Client: The target is a bacteriophage head-tail adaptor from Clostridium, and the site mixes aromatic rings with charged side chains. How can a minibinder cover the greasy parts while giving the polar groups suitable partners?

The target sequence is: MFSYFYNKEVYTITKTKVKNDLGQLVESYSKDKSFKADIQSLTEKSMTRTWGRNLEATLEMYTDIALKVDDIVLYNNETYVIEARVNWDSYSIYALKECDINVTK

The starting binder, 72 residues long, is: SKYEEEIKKLVYELPHDFSSLILKNPDDKEIKKIKDDLLKIMEKALKKGDKESLDELEKVRPIVEEIVKKNQ

Structure prediction before any mutation:
Amino acid sequence: MFSYFYNKEVYTITKTKVKNDLGQLVESYSKDKSFKADIQSLTEKSMTRTWGRNLEATLEMYTDIALKVDDIVLYNNETYVIEARVNWDSYSIYALKECDINVTK
Amino acid sequence: SKYEEEIKKLVYELPHDFSSLILKNPDDKEIKKIKDDLLKIMEKALKKGDKESLDELEKVRPIVEEIVKKNQ
């Protein structure tokens, strides 16, 4: 269990529909749950050894929280989409790719 | 302790070597069993953080390397 390493605060992002000032339903991205994780730069060595393919991801995240590919997280005021996952049962390793979305809360 | 730092380094390295096998063989029972055994050894070492645990991890490293090589 990697909990000794989890010193970074990360938020899950939820996509919802909200009414704007015109009464229209628009997609909104907001912070949901916070969790602890370890975050490291994704290296060329890690890309070949762990993932076995080229990724656009720039970070690796270690956490006990179960997330899916295409889920979005917020770390250090930047949004990331999960590009890849390997499950080690009690924890998972995630490849995080920078994404350009606007988080309202 | 200095042993905790070396244990952290190994615990990061060993999953890198083995994770590709998990990804390529998601339903292989032998790979799953080895994953479970490796996870137990790593978790024990992180918890204890002593020289004995570090030595146990160092003995596991060449075993993991051989398994990866054999399953290429």

Consultant: Every structure and binding outcome here is predicted from a modeled interface, not measured. The binder presents two helices. Helix 1 runs from the target's Phe2 and Phe5, past Asp38, Glu60 and Arg49, to Trp51 and Val86. Helix 2 meets the target's N-terminal aromatics and its loop from Trp88 to Tyr91. Both helices touch Trp88.

Client: Does the D36K+L46I mutant still hold onto the target as well as before?

Consultant: Yes, and it is predicted to hold even better. Both positions lie in helix 2. The binder's Asp36 sits near the target's Asp89, so lysine probably relieves a repulsion, although it hardly reaches Asp89. Ile46 meets the same target residues as leucine: Phe2, Tyr4 and Phe5. The credit can't be divided here, and both mutations are carried forward.

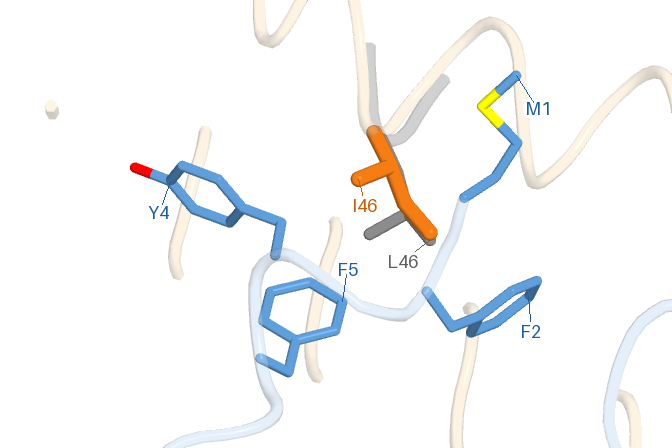
L46I is shown with the old side chain gray, the new one orange, and the target's Met1, Phe2, Tyr4 and Phe5 blue. Each close-up shows one of several predicted models, with close polar atoms joined by dashes; the text counts only contacts that most of the models share.

Client: Is binding diminished in the L38P+L39F mutant?

Consultant: Yes, predicted binding is greatly diminished, and no reliable bound arrangement emerges. In the best design so far, these helix 2 leucines rest against the target's Trp88 and Tyr91, respectively. Proline lacks the backbone hydrogen a helix needs and may distort this one, though the bulkier phenylalanine could also contribute. Both leucines stay.

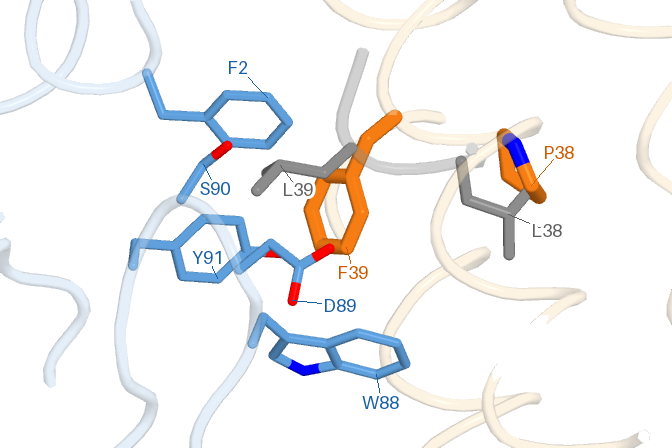
L38P+L39F is shown beside the target's Trp88, Asp89 and Tyr91.

Client: In which direction does E4M+P15A shift affinity?

Consultant: Upward; predicted affinity rises a great deal. In helix 1, Glu4 has no lasting contact, whereas Met4 lies against the target's Phe5. Ala15 keeps proline's contact with the target's Trp88 and should suit a helix better. The binder's Lys8 also gains a salt bridge to the target's Asp38. Added nonpolar contact and a steadier helix may both help, and the pair is kept.

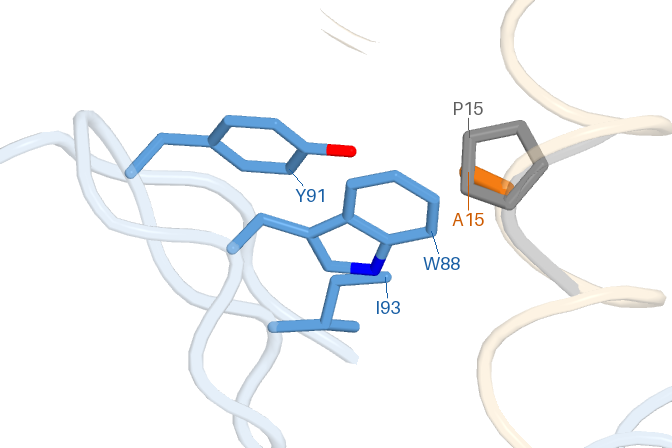
P15A is shown with the target's Trp88, Tyr91 and Ile93.

Client: Would K8Y+A15I outcompete the best design so far?

Consultant: No, it is expected to lose badly. Tyr8 still touches the target's Phe5 but gives up the salt bridge to Asp38. Ile15 reaches the target's Phe2 as well as Trp88, yet the binder's Met4 loses Phe5 and its Glu43 loses a hydrogen bond to the target's Ser90. The missing charge, crowding at position 15, or both could be responsible. Neither mutation is kept.

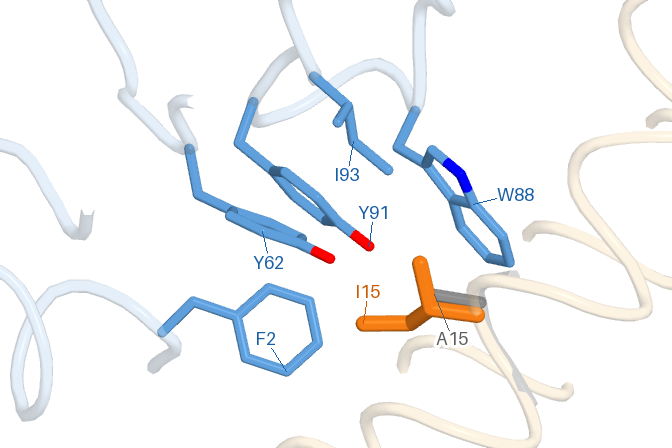
A15I is shown among the target's Phe2, Tyr62, Trp88 and Tyr91.

Client: I'm deciding whether to order D17E+N25Y. Does it bind better or worse than the best design so far?

Consultant: Better; modeled binding improves. Glu17 in helix 1 keeps aspartate's salt bridge with the target's Arg49, and binder loop position 25 makes no steady contact before or after. The binder's Leu39 picks up the target's Trp88. These contacts don't clearly explain the gain, but both mutations go forward.

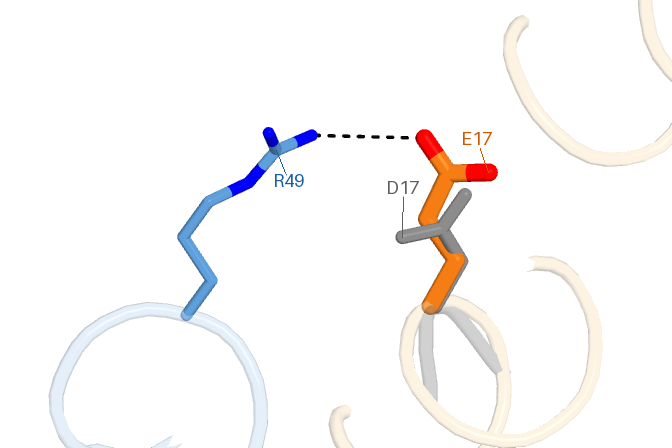
D17E is shown with the target's Arg49.

Client: Does S19D+K35N hold on as well as that design?

Consultant: No, it is predicted to hold far less well, with no convincing placement on the target. The binder's Ser19 touches the target's Val86 and hydrogen-bonds to Trp88. From helix 2, Lys35 lies along that tryptophan, bonds to the target's Asn87 backbone and pairs with Asp89. Aspartate would probably bury a charge, while asparagine cannot form the salt bridge. Both are discarded.

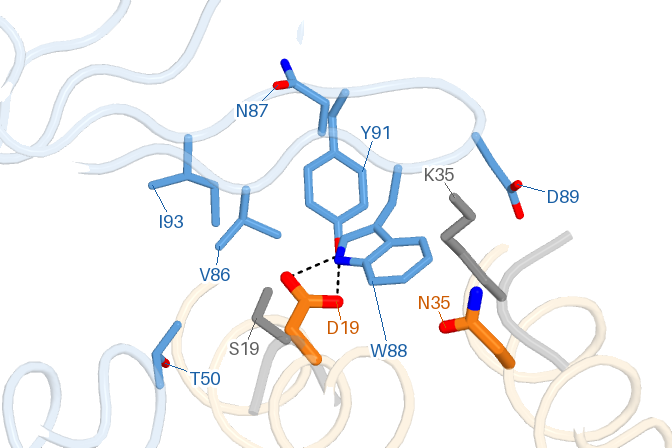
S19D+K35N is shown with the target's Val86, Asn87, Trp88 and Asp89.

Client: Does L10I+I46L diminish binding?

Consultant: Yes, predicted binding is diminished. Position 10 in helix 1 has no regular target contact with either residue. Ile46 now touches the target's Met1, Phe2, Tyr4 and Phe5; leucine loses Tyr4, and the binder's Tyr12 loses Phe5. Isoleucine may fit better, although the starting leucine does reach Tyr4 and L10I could act indirectly. The pair is dropped.

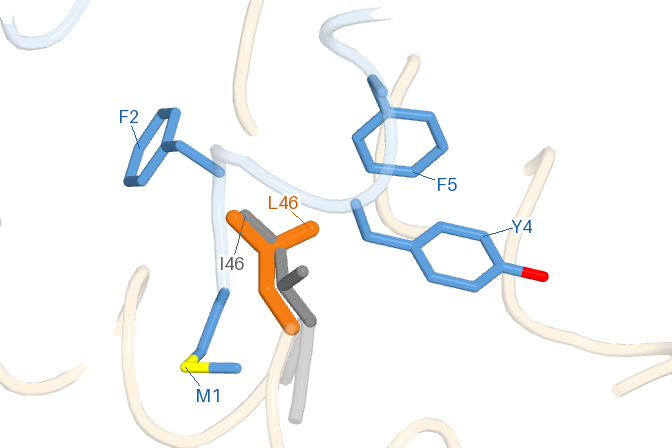
I46L is shown against the target's Met1, Phe2, Tyr4 and Phe5.

Client: Which way does L38A+I46F move affinity?

Consultant: Downward; computed affinity drops. Ala38 only grazes the target's Trp88, which leucine packs against, and the binder's Leu39 loses that ring too. Phe46, despite its size, misses the target's Tyr4. Thinner coverage of the tryptophan and a poorer fit at position 46 are both plausible causes, so Leu38 and Ile46 remain.

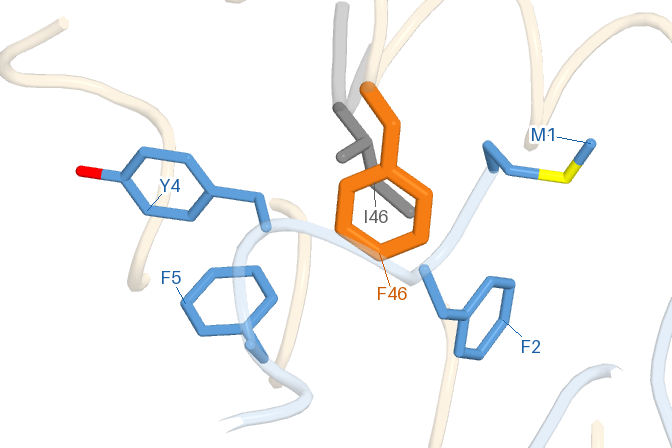
I46F is shown with the target's Met1, Phe2, Tyr4 and Phe5.

Client: Would M4K+M42W beat the best design so far for the target?

Consultant: No, it is predicted to lose by a wide margin. Met4 at this stage touches the target's Tyr4 and Phe5, while lysine keeps only Tyr4. In helix 2, Trp42 meets the target's Phe2 and Trp88 just as methionine does, but the binder's Tyr12, Leu39 and Ile46 all lose packing. The rigid ring may displace its neighbors, and lysine may suit the aromatic patch poorly. Both methionines stay.

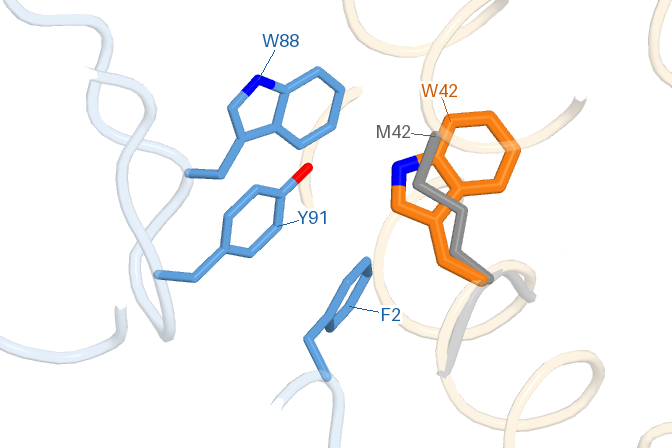
M42W is shown beside the target's Phe2, Trp88 and Tyr91.

Client: If I order M4V+K8Y, should I expect better or worse binding?

Consultant: Much worse; predicted binding drops sharply. Val4 seems too short to reach the target's Tyr4 and Phe5, and Tyr8 again keeps Phe5 but forfeits the Asp38 salt bridge. The binder's Tyr12 and Met42 also lose the target's Phe2. Both mutants carrying K8Y fare poorly, which suggests the charge matters without isolating it. Neither mutation is adopted.

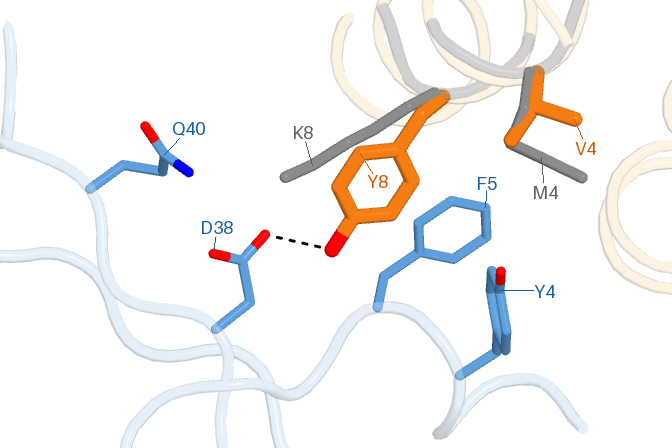
M4V+K8Y is shown with the target's Tyr4, Phe5, Asp38 and Gln40.

Client: Does K8R+S19D keep the same hold on the target?

Consultant: No, its predicted hold is far weaker, and it has no dependable bound position. Arginine preserves the charge that Lys8 offers the target's Asp38, so suspicion falls more on Asp19, which again puts an acid where serine meets the target's Val86 and Trp88. Arginine's different shape could still matter. Both are set aside.

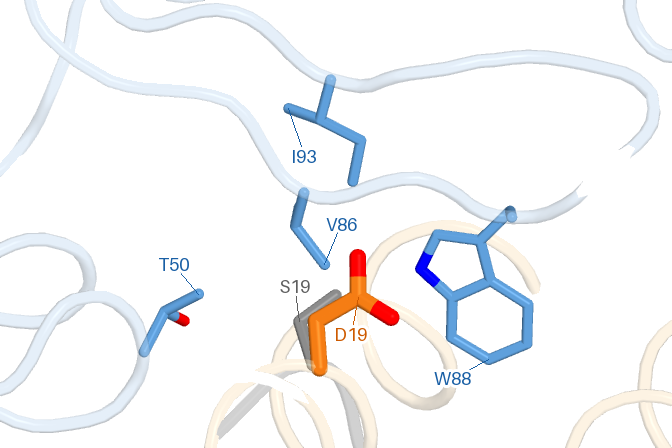
S19D is shown laid onto the earlier design's pose, with the target's Thr50, Val86, Trp88 and Ile93.

Client: Is binding diminished with I22V+K35I?

Consultant: Yes, severely so in the prediction. Shortening Ile22 in helix 1 to valine keeps the target's Trp88 but loses Val86, which the binder's Ser19 also stops touching. Ile35 still meets Trp88, but without lysine's bonds to the target's Asn87 and Asp89. New contacts from the binder's Val11 and Ala15 apparently don't compensate, and the mutant is dropped.

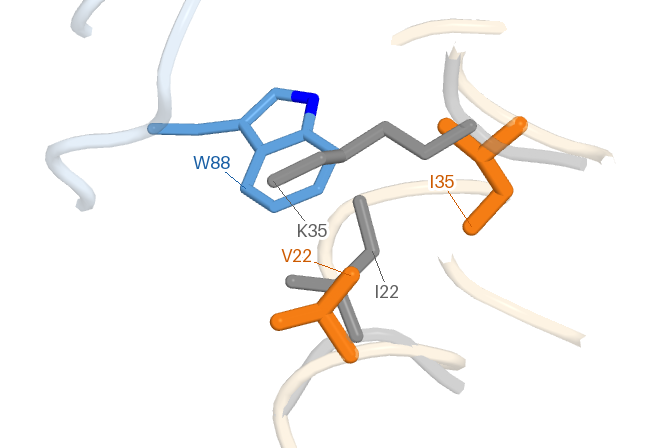
I22V+K35I is shown near the target's Trp88, with the old binder laid onto the new pose.

Client: Where does H16D+L23K send affinity?

Consultant: Steeply downward, by prediction, with no trustworthy complex to inspect. In helix 1, His16 hydrogen-bonds to the target's Glu60 and Tyr62, and Leu23 covers the target's Trp51 and Val86. Aspartate would likely repel Glu60, and lysine would bring charge to a greasy patch. Either could explain the loss, and neither is kept.

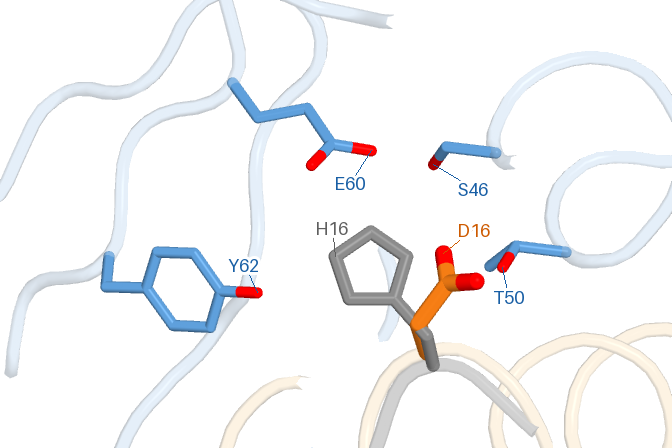
H16D is shown laid onto the earlier design's pose, with the target's Ser46, Thr50, Glu60 and Tyr62.

Client: Could Y12W+K35N outcompete the best design so far?

Consultant: No, it is expected to fall far behind, and its placement is uncertain. Tyr12 in helix 1 nestles among the target's Phe2, Phe5, Gln40 and Tyr62 and hydrogen-bonds to Asp38. Tryptophan may fit that space awkwardly, while Asn35 again removes the charge facing the target's Asp89. Tyr12 and Lys35 stay.

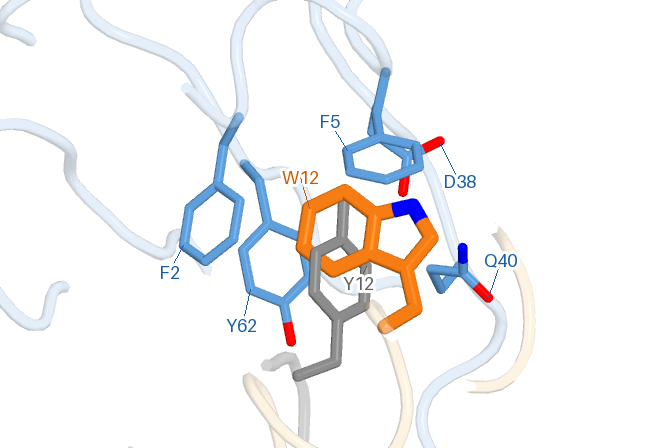
Y12W is shown among the target's Phe2, Phe5, Asp38, Gln40 and Tyr62.

Client: I'm considering an order for Y12W+I22Y. Does it bind better or worse?

Consultant: Far worse; modeled binding falls steeply. Trp12 keeps a hydrogen bond to the target's Asp38 and gains Tyr91, but no longer packs against Asp38 or Gln40. Tyr22 retains the target's Val86 and loses Trp88. Valine and tyrosine at position 22 each miss a partner, so isoleucine may be the size that spans both, though neither mutation appears alone. This pair is not retained.

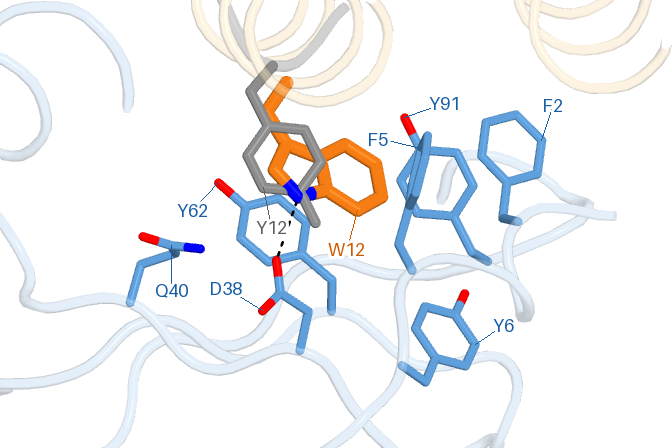
Y12W is shown with the target's Phe2, Phe5, Asp38, Gln40, Tyr62 and Tyr91.

Client: Does K33A+K35I hold on as well as the best design so far?

Consultant: No, it is predicted to hold less well. Position 33 in helix 2 has no stable target contact either way. Here Ile35 loses all of lysine's contacts, and the binder's Ala15, Phe18 and Ser19 lose interactions with the target's Trp88. A new salt bridge from the binder's Glu13 to the target's Lys45 seems insufficient to make up for that. Both lysines remain.

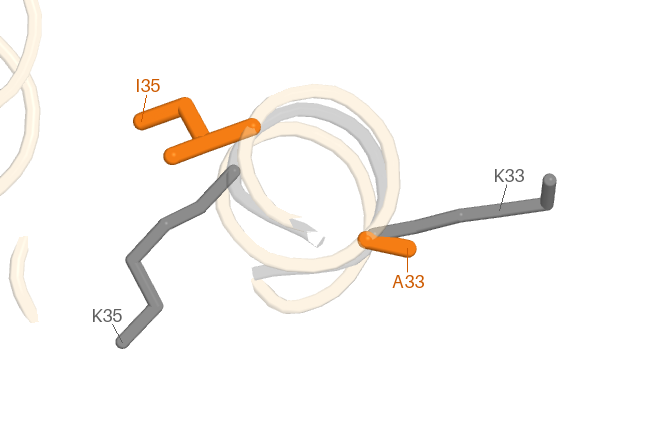
K33A+K35I is shown with the old binder laid onto the new pose and no target residue near enough to draw.

Client: Is binding diminished in F18L+L23D?

Consultant: Yes, predicted binding is greatly diminished, and no credible docking emerges. In helix 1, Phe18 leans on the target's Trp88, and Leu23 on the target's Trp51 and Val86. Both mutants with a charge at position 23 fare very badly, consistent with a need for a nonpolar residue, though losing the ring at position 18 may contribute here. Neither mutation is kept.

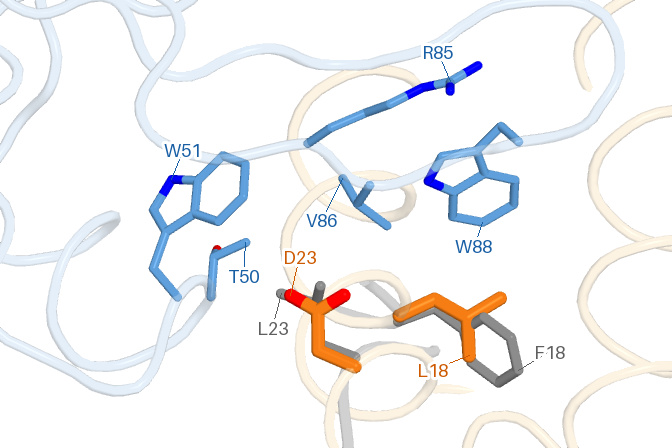
F18L+L23D is shown laid onto the earlier design's pose, with the target's Trp51, Val86 and Trp88.

Client: Which design comes out best overall?

Consultant: The one carrying E4M+P15A+D17E+N25Y+D36K+L46I. It is predicted to bind far better than the start, with a confidently modeled interface.

Its sequence is: SKYMEEIKKLVYELAHEFSSLILKYPDDKEIKKIKKDLLKIMEKAIKKGDKESLDELEKVRPIVEEIVKKNQ

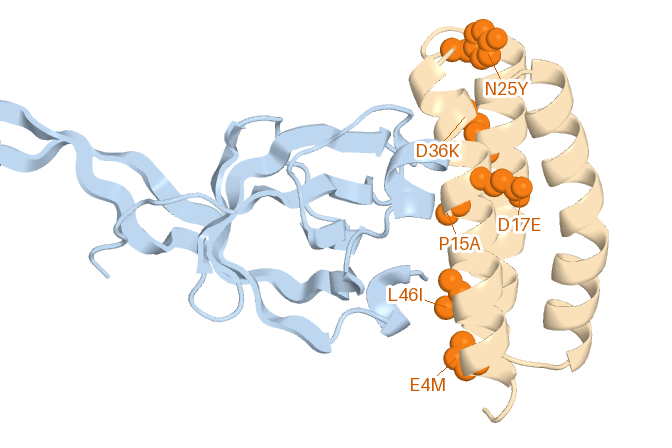
The whole final complex is shown with the target pale blue, the binder pale orange, and side chains that differ from the start as orange spheres.

Client: So what does this target want from a binder?

Consultant: The predictions favor well-fitted nonpolar coverage of two aromatic areas, although the paired mutations make each individual preference an inference. The target's Trp88 is surrounded by the binder's small Ala15 and its hydrophobic Phe18, Ile22, Leu38, Leu39 and Met42. The target's Phe2, Tyr4 and Phe5 are covered by the binder's long Met4, along with Val11, Tyr12 and Ile46. The binder's Leu23 extends the coverage to the target's Trp51 and Val86.

They also favor matched polar partners: the binder's Lys8 and Tyr12 for the target's Asp38, His16 for its Glu60 and Tyr62, an acid at position 17 for its Arg49, a small, neutral Ser19 for its Trp88, and Lys35 for its Asn87 backbone and Asp89.

They argue against acids at binder positions 16, 19 and 36, either charge at 23, proline within the contact helices, and loss of positive charge at 8 or 35. Shorter side chains at 4, 22 or 38 and bulkier ones at 12, 15, 22, 42 or 46 also accompany weaker predicted binding.